Antibody Edits Against a Faecalicoccus Phage Protein

The target is a phage protein from Faecalicoccus, or possibly one domain of it: MITREKCEQAYIDLEISREVLKRALESNCELINPANIFDKALVTFARLIHEHFDNPPLVIDDLKMDQEVYDESLDETVLVLGVDKQKNSILLSRFDRKSYFECEFETDRYYRRKKHG

The starting antibody Fv, numbered sequentially along each chain, is: VH: DVQLQESGPSLVKPSQTLSLTCSVTGDSYSARPRSWIRKFPGNRLEYMGYVSYSGETRYNPSLKSRISITRDTSKNQYYLDLNSVTTEDTATYYCANLYRNYWGQGTLVTVSA VL: DIVLTQSPATLSVTPGNSVSLSCRASQSVNFMLHWYQQKSHESPRLLIKAADRLASGIPSRFSGSGSGTDFTLSINSVETEDFGMYFCQQQASFLYTFGGGTKLEIK

Predicted starting complex, target first:
Amino acid sequence: MITREKCEQAYIDLEISREVLKRALESNCELINPANIFDKALVTFARLIHEHFDNPPLVIDDLKMDQEVYDESLDETVLVLGVDKQKNSILLSRFDRKSYFECEFETDRYYRRKKHG
Amino acid sequence: DVQLQESGPSLVKPSQTLSLTCSVTGDSYSARPRSWIRKFPGNRLEYMGYVSYSGETRYNPSLKSRISITRDTSKNQYYLDLNSVTTEDTATYYCANLYRNYWGQGTLVTVSA
Amino acid sequence: DIVLTQSPATLSVTPGNSVSLSCRASQSVNFMLHWYQQKSHESPRLLIKAADRLASGIPSRFSGSGSGTDFTLSINSVETEDFGMYFCQQQASFLYTFGGGTKLEIK
């Protein structure tokens, strides 16, 4: 699982590699390519940030039976019990209230994980 | 901190287009507005429509031929255009995300000759 | 459209007393009913989410109950800062709709 702490550490590593590149350029270093080191750190940071924040809203085709999803409208994790794509509807179970409900699928409501903030 | 701010003209003449911008400051990931809501004189609130993450829109049927909600994700700005306004469109306009409970401070738009 | 009918339209109360505000839906909204407070010249402030969940930062004197079509917002021991407009709002079905509001005022 990608955590905030892992993203923060990757950011620190990126800042260190940026400073190393800056110093290498100022000192005209010829033995190692600090730009390549920085580029790899940048790609790693971007990947970790994307994976941490790659929590786009789910579309109905993403939903599966027995999947736990975060319902942003309820601010709750719910269990997917059924999906009817032709009716654009889903059947969900609330853990917190031990209840079931069917509703129209709504865009930007369901996520794989609770969002930060 | 996250803040939503509506901007645009405070006075619009009948038959013109009302155009508003919603700007986001702070953490833009968590503050993505998607909705426009207005409050009429007399404290009646009306949901106007939204734009989804994928760019799809859904509008209040009473506004369907006059409303356009768009966005510029590179500027983190969201727009409301309401065409052919009348005095009945005088209201305070809010941008918001109702799932995350973010509301702008609102901007009063008066439509008068 | 789902019509939300709030009653009473105006409620006068002496600070320290408790009150209940009603919201009735024209058809079932299950528990997808939210309560907002709005004071003059401010944006709406979420009080209760999904019928009975207290929103973050909201005092515990506020509570919500109900499901289906009948909902209640309760304020235990009203404080002077609580006066203003209260709206219910449903998010069960598009078009999302608001109630006409209850004005809470000092007696």

All structures and binding effects here are predicted by computation, not measured.

What happens with heavy-chain R34Y, S52P and Y99H plus light-chain R53I? The mutant is predicted to bind more weakly than the start. Its placement is uncertain, so new contacts cannot be read, but it gives up arginines that paired with target D108 and E76.

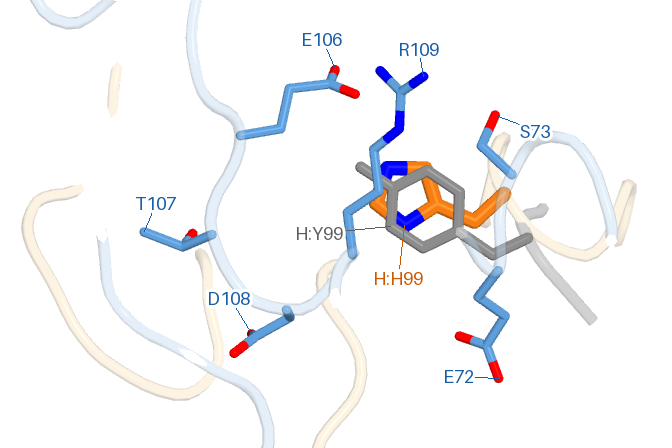
Heavy-chain Y99H near target E72, E106 and R109, with the old side chain gray, the new one orange and target residues blue. Throughout, dashed lines are the polar contacts of just the one model drawn; the text follows the consensus of the predictions, so the two can differ.

How about heavy-chain Y50F and S52A with light-chain R53T and Y96E? These are predicted to be deleterious, so the start remains the running best. No reliable pose emerges, though swapping a hydrogen bond to target E106 for a nearby negative charge could plausibly hurt.

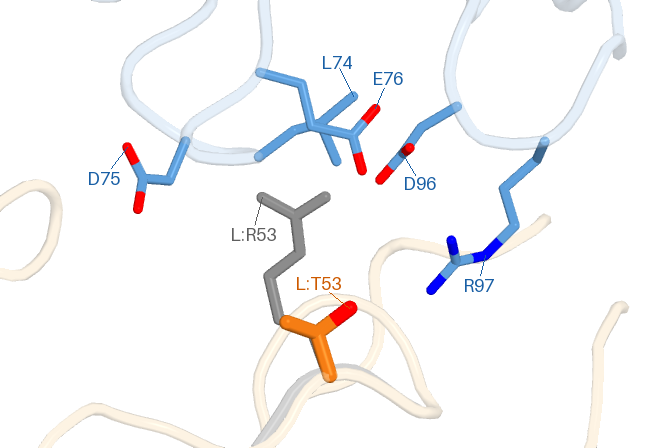
Light-chain R53T, overlaid on the earlier pose, near target D75 and E76.

Suppose we combine heavy-chain Y99H with light-chain S93R, F94P and Y96K? Predicted binding tightens, and this becomes the running best. Light-chain K96 turns a hydrogen bond with target E106 into a salt bridge, P94 newly rests against target E104 and E106, and R93 grazes both. Heavy-chain H99 keeps the tyrosine's bond to E106. Positive charge probably suits this acidic stretch, though no edit is isolated.

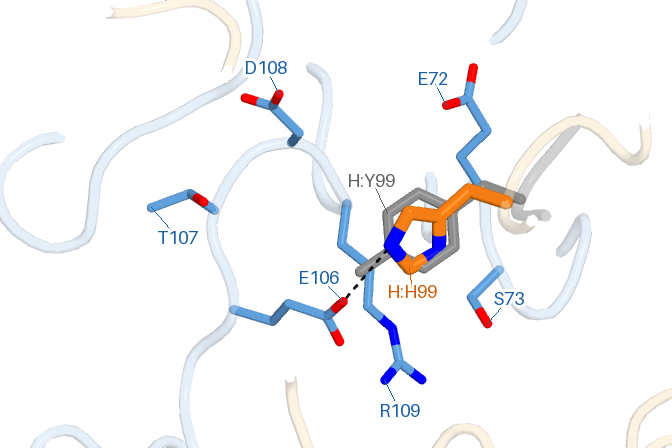
Heavy-chain Y99H among target E72, S73, E106 and R109.

What do heavy-chain R34Y, Y53L and R100Y do alongside light-chain D52E? Together they are predicted to be deleterious. Heavy-chain position 34 lets go of target T107 and D108, and position 100 trades its salt bridge with target E72 for a hydrogen bond. Light-chain E52 loses the pairing with target R97. The lost charge pairs are the likely cost.

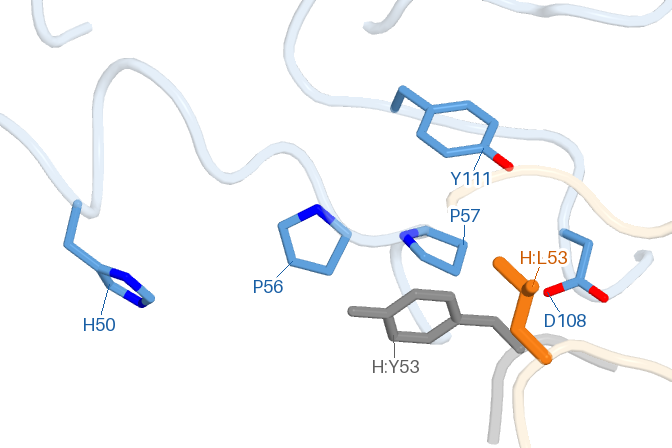
Heavy-chain Y53L beside target P56, P57 and D108.

And heavy-chain S30R, R34L, Y53D and R58S? This mutant is predicted to bind more weakly than the running best. Its pose is too uncertain to interpret, but the edits remove salt-bridge partners of target D108 and E104.

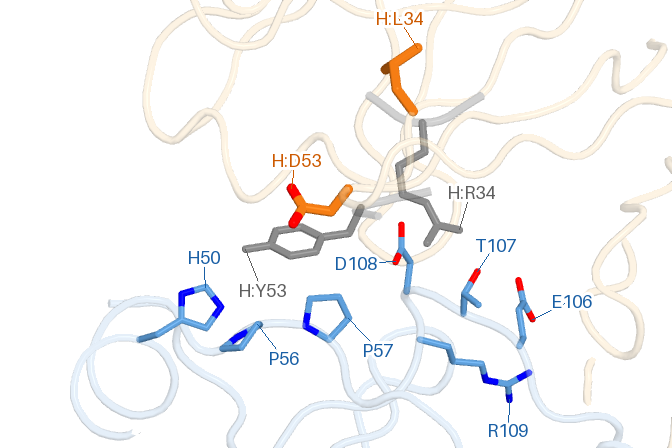
Heavy-chain Y53D and R34L, overlaid on the earlier pose, near target P57, T107 and D108.

Does light-chain F31H, in CDR-L1, matter by itself? It is predicted to be beneficial and joins the running best. Histidine keeps phenylalanine's packing against target L74, R94 and F101 while adding hydrogen bonds to E76 and R94. A ring with polar nitrogens seems to suit this partly greasy, partly charged patch.

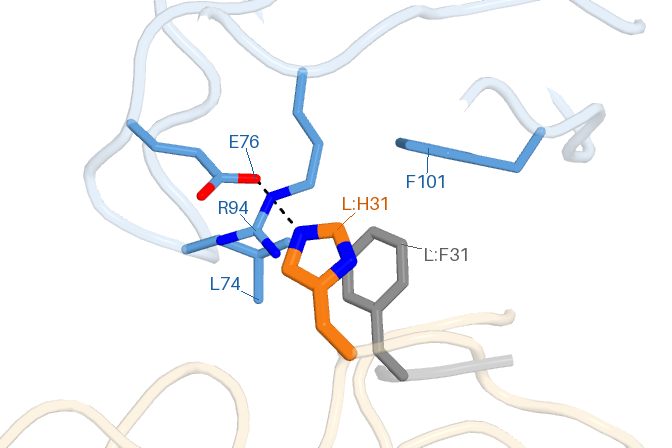
Light-chain F31H among target L74, E76, R94 and F101.

What about light-chain H31I at that same spot? Predicted binding is weaker, so histidine stays. Isoleucine touches only target R94, losing the hydrogen bonds and the packing on L74 and F101. A branched aliphatic group apparently cannot replace the flat, polar ring.

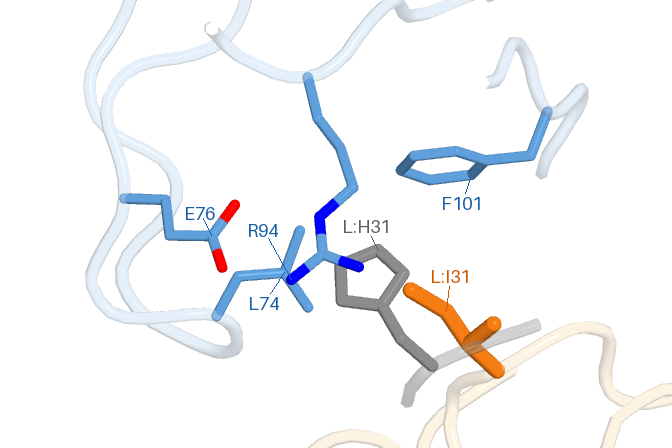
Light-chain H31I among target L74, E76, R94 and F101.

What does heavy-chain Y53L, in CDR-H2, do alone? It is predicted to be neutral and is not carried forward. Leucine, like tyrosine, lies against target P57, and the hydrogen bond to target D108 survives because it uses the binder's backbone. The ring appears dispensable.

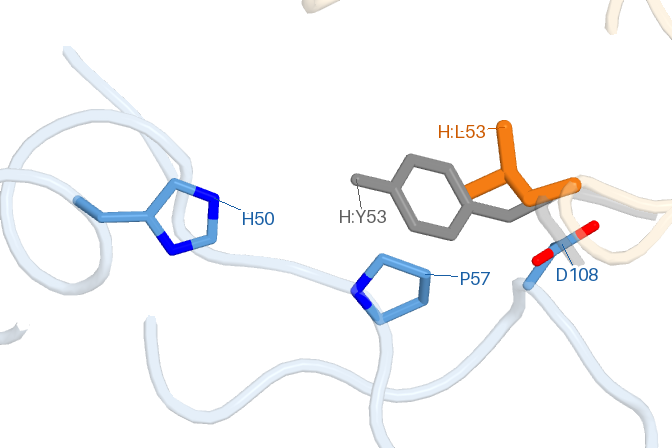
Heavy-chain Y53L beside target H50, P57 and D108.

Now, heavy-chain A31I and S52D with light-chain Q91D and A92Y? The mutant is predicted to bind more tightly and takes over as the running best. Light-chain D91 keeps glutamine's hydrogen bonds to target S73 and R109 and adds a salt bridge to R109, despite lying near acidic E106. Light-chain Y92, where alanine hardly reached the target, engages E102 and C103. Heavy-chain D52 turns a glancing contact with target T107 into a hydrogen bond, and the unedited heavy-chain R34 gains a salt bridge to E106. Heavy-chain I31 makes no lasting contact.

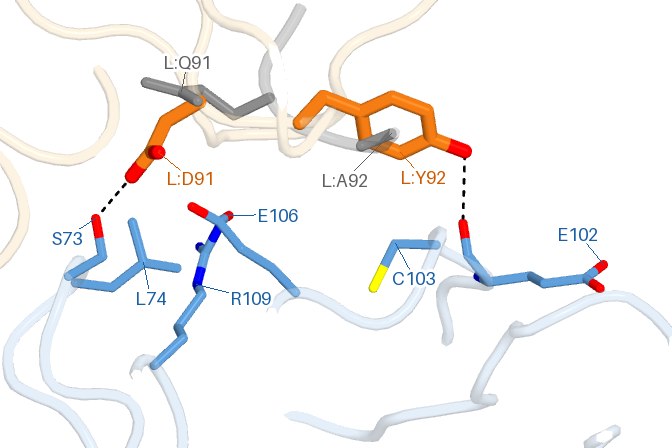
Light-chain Q91D and A92Y near target S73, E102, C103 and R109.

Where do heavy-chain G26I, R34N and R58Q plus light-chain R53I lead? They lead to much weaker predicted binding. Heavy-chain N34 and Q58 no longer hold target E104 or E106 through D108, while light-chain I53 abandons target D75 and E76 and merely leans on R94. Stripping positive charge from both acidic patches probably explains the drop.

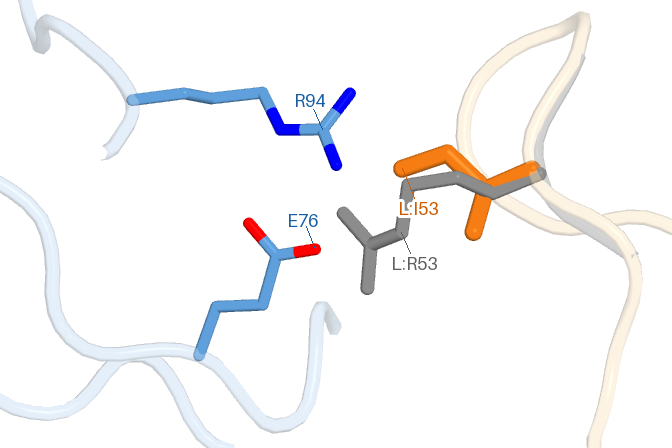
Light-chain R53I, with the old binder overlaid on the new pose, near target E76 and R94.

How does light-chain D91Y fare alone? It is predicted to be strongly deleterious. Tyrosine packs against target S73 and L74 but forfeits the hydrogen bond to S73 and the salt bridge to R109. Heavy-chain R34 also loses its hold on target E106 and T107. The site seems to need a compact polar group more than added packing.

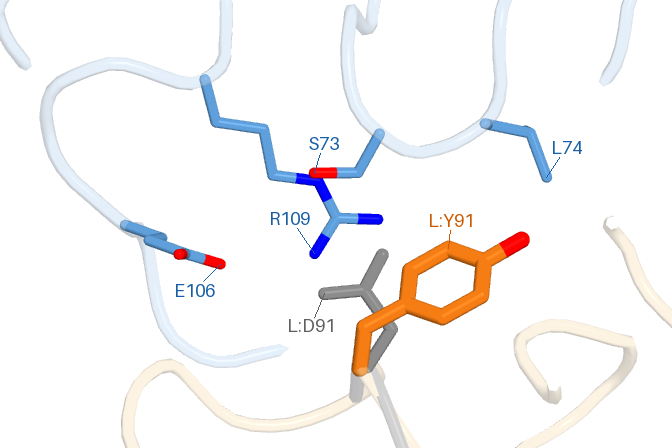
Light-chain D91Y among target S73, L74, E106 and R109.

What follows from heavy-chain Y53S with light-chain V29I, M32L and A55M? Tighter binding is predicted, making this the running best. Heavy-chain S53 gives up packing on target P56 and P57 but adds a side-chain hydrogen bond to D108. Light-chain L32 extends methionine's contact with target L74 and F101 to C103. Either could help, even as light-chain H31 loses its bond to target E76. Light-chain I29 and M55 have no steady target contact.

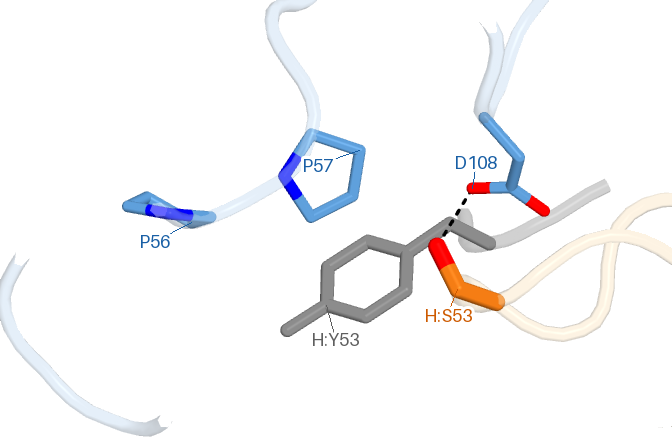
Heavy-chain Y53S beside target P56, P57 and D108.

Consider heavy-chain S30E and S53Y with light-chain D91F and P94R: what changes? The mutant is predicted to bind far more weakly. Light-chain R94 gains a salt bridge to target E104, but F91 loses the one to R109, and heavy-chain Y53 drops serine's side-chain bond to D108. Heavy-chain R34 again slips from target E106 and T107, as with D91Y, which points to the aromatic at light-chain 91.

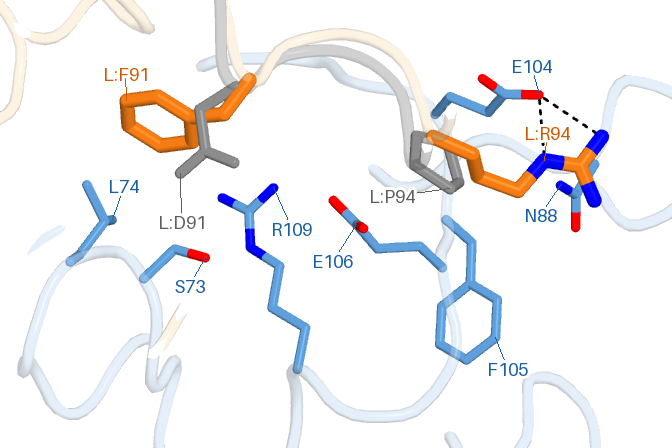
Light-chain D91F and P94R near target S73, E104, E106 and R109.

How do heavy-chain S53G and R58Y work with light-chain P94A and K96R? The set is predicted to be strongly deleterious. Heavy-chain Y58 loses the salt bridge to target E104, and G53 keeps only the backbone bond to D108. Light-chain A94 swaps packing on E104 for a backbone hydrogen bond, while R96 retains the pairing with E106 and reaches S73. The heavy-chain losses may contribute, but the contacts do not fully explain so large a drop.

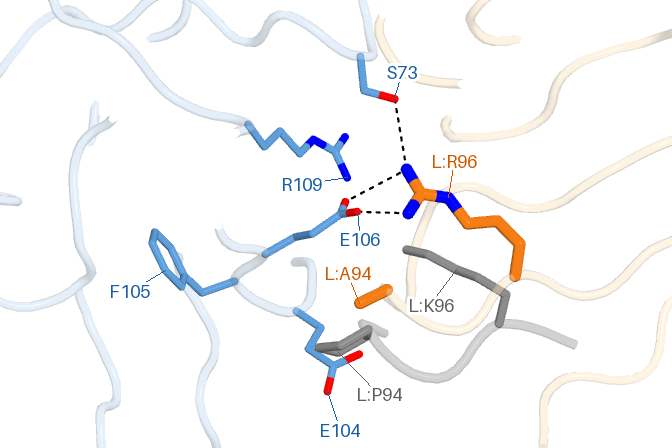
Light-chain K96R and P94A near target S73, E104 and E106.

What of heavy-chain Y29H, D52P and R58Y with light-chain Y92P? Weaker binding is predicted. Heavy-chain H29 leaves target L48, P52 cannot keep the hydrogen bond to T107, and Y58 lacks the salt bridge to E104. Light-chain P92 holds the backbone bond with E104 but releases E102. The cost may be spread across these losses.

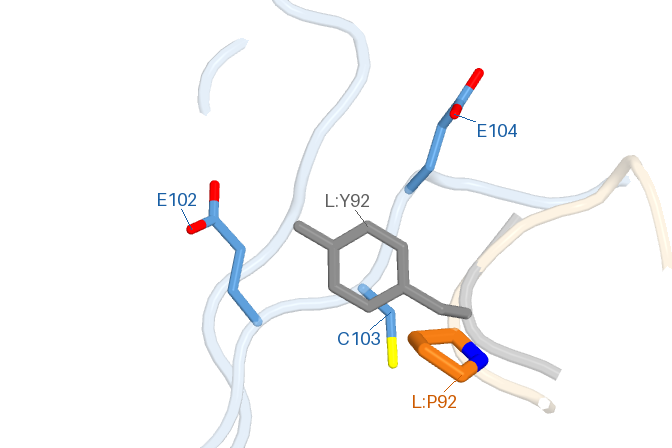
Light-chain Y92P beside target E102, C103 and E104.

And if we make heavy-chain S28D, R32W, R34Y and S53R? This mutant is predicted to bind more weakly. Heavy-chain W32 packs on target D108 where arginine touched M1, but Y34 loses the polar network with E106, T107 and D108. Heavy-chain R53 rests on target P57 without serine's side-chain bond to D108. Packing seems a poor substitute for these polar contacts.

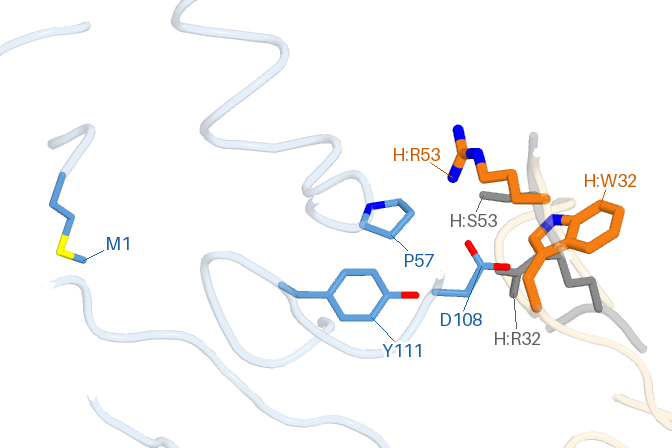
Heavy-chain S53R and R32W near target M1, P57 and D108.

Which design is best overall? It is the mutant that brought in heavy-chain Y53S and light-chain V29I, M32L and A55M, on top of the edits kept earlier. It has a confidently modelled interface and is predicted to bind far more tightly than the start: VH: DVQLQESGPSLVKPSQTLSLTCSVTGDSYSIRPRSWIRKFPGNRLEYMGYVDSSGETRYNPSLKSRISITRDTSKNQYYLDLNSVTTEDTATYYCANLHRNYWGQGTLVTVSA VL: DIVLTQSPATLSVTPGNSVSLSCRASQSINHLLHWYQQKSHESPRLLIKAADRLMSGIPSRFSGSGSGTDFTLSINSVETEDFGMYFCQQDYRPLKTFGGGTKLEIK

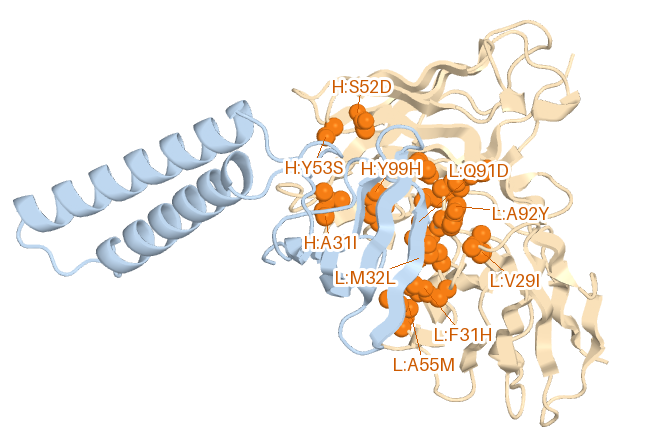
The final complex, with the target pale blue, the binder pale orange and side chains differing from the start as orange spheres.

So what does this target want? The predictions favor positive side chains facing its acidic residues: heavy-chain R34 at E106 and D108, heavy-chain R58 and light-chain R93 at E104, light-chain K96 at E106, heavy-chain R100 at E72, and light-chain R53 at D75 and E76. They favor small polar groups at heavy-chain 52 and 53, facing target T107 and D108, and aspartate at light-chain 91, facing S73 and R109. Around target L74, R94 and F101 through C103, they favor light-chain H31, L32 and Y92.

The predictions argue against an aromatic at light-chain 91, isoleucine at light-chain 31, and removing heavy-chain R34, heavy-chain R58 or light-chain R53. Single edits support the preferences at light-chain 31 and 91, while the other preferences are inferred from grouped edits and modelled contacts.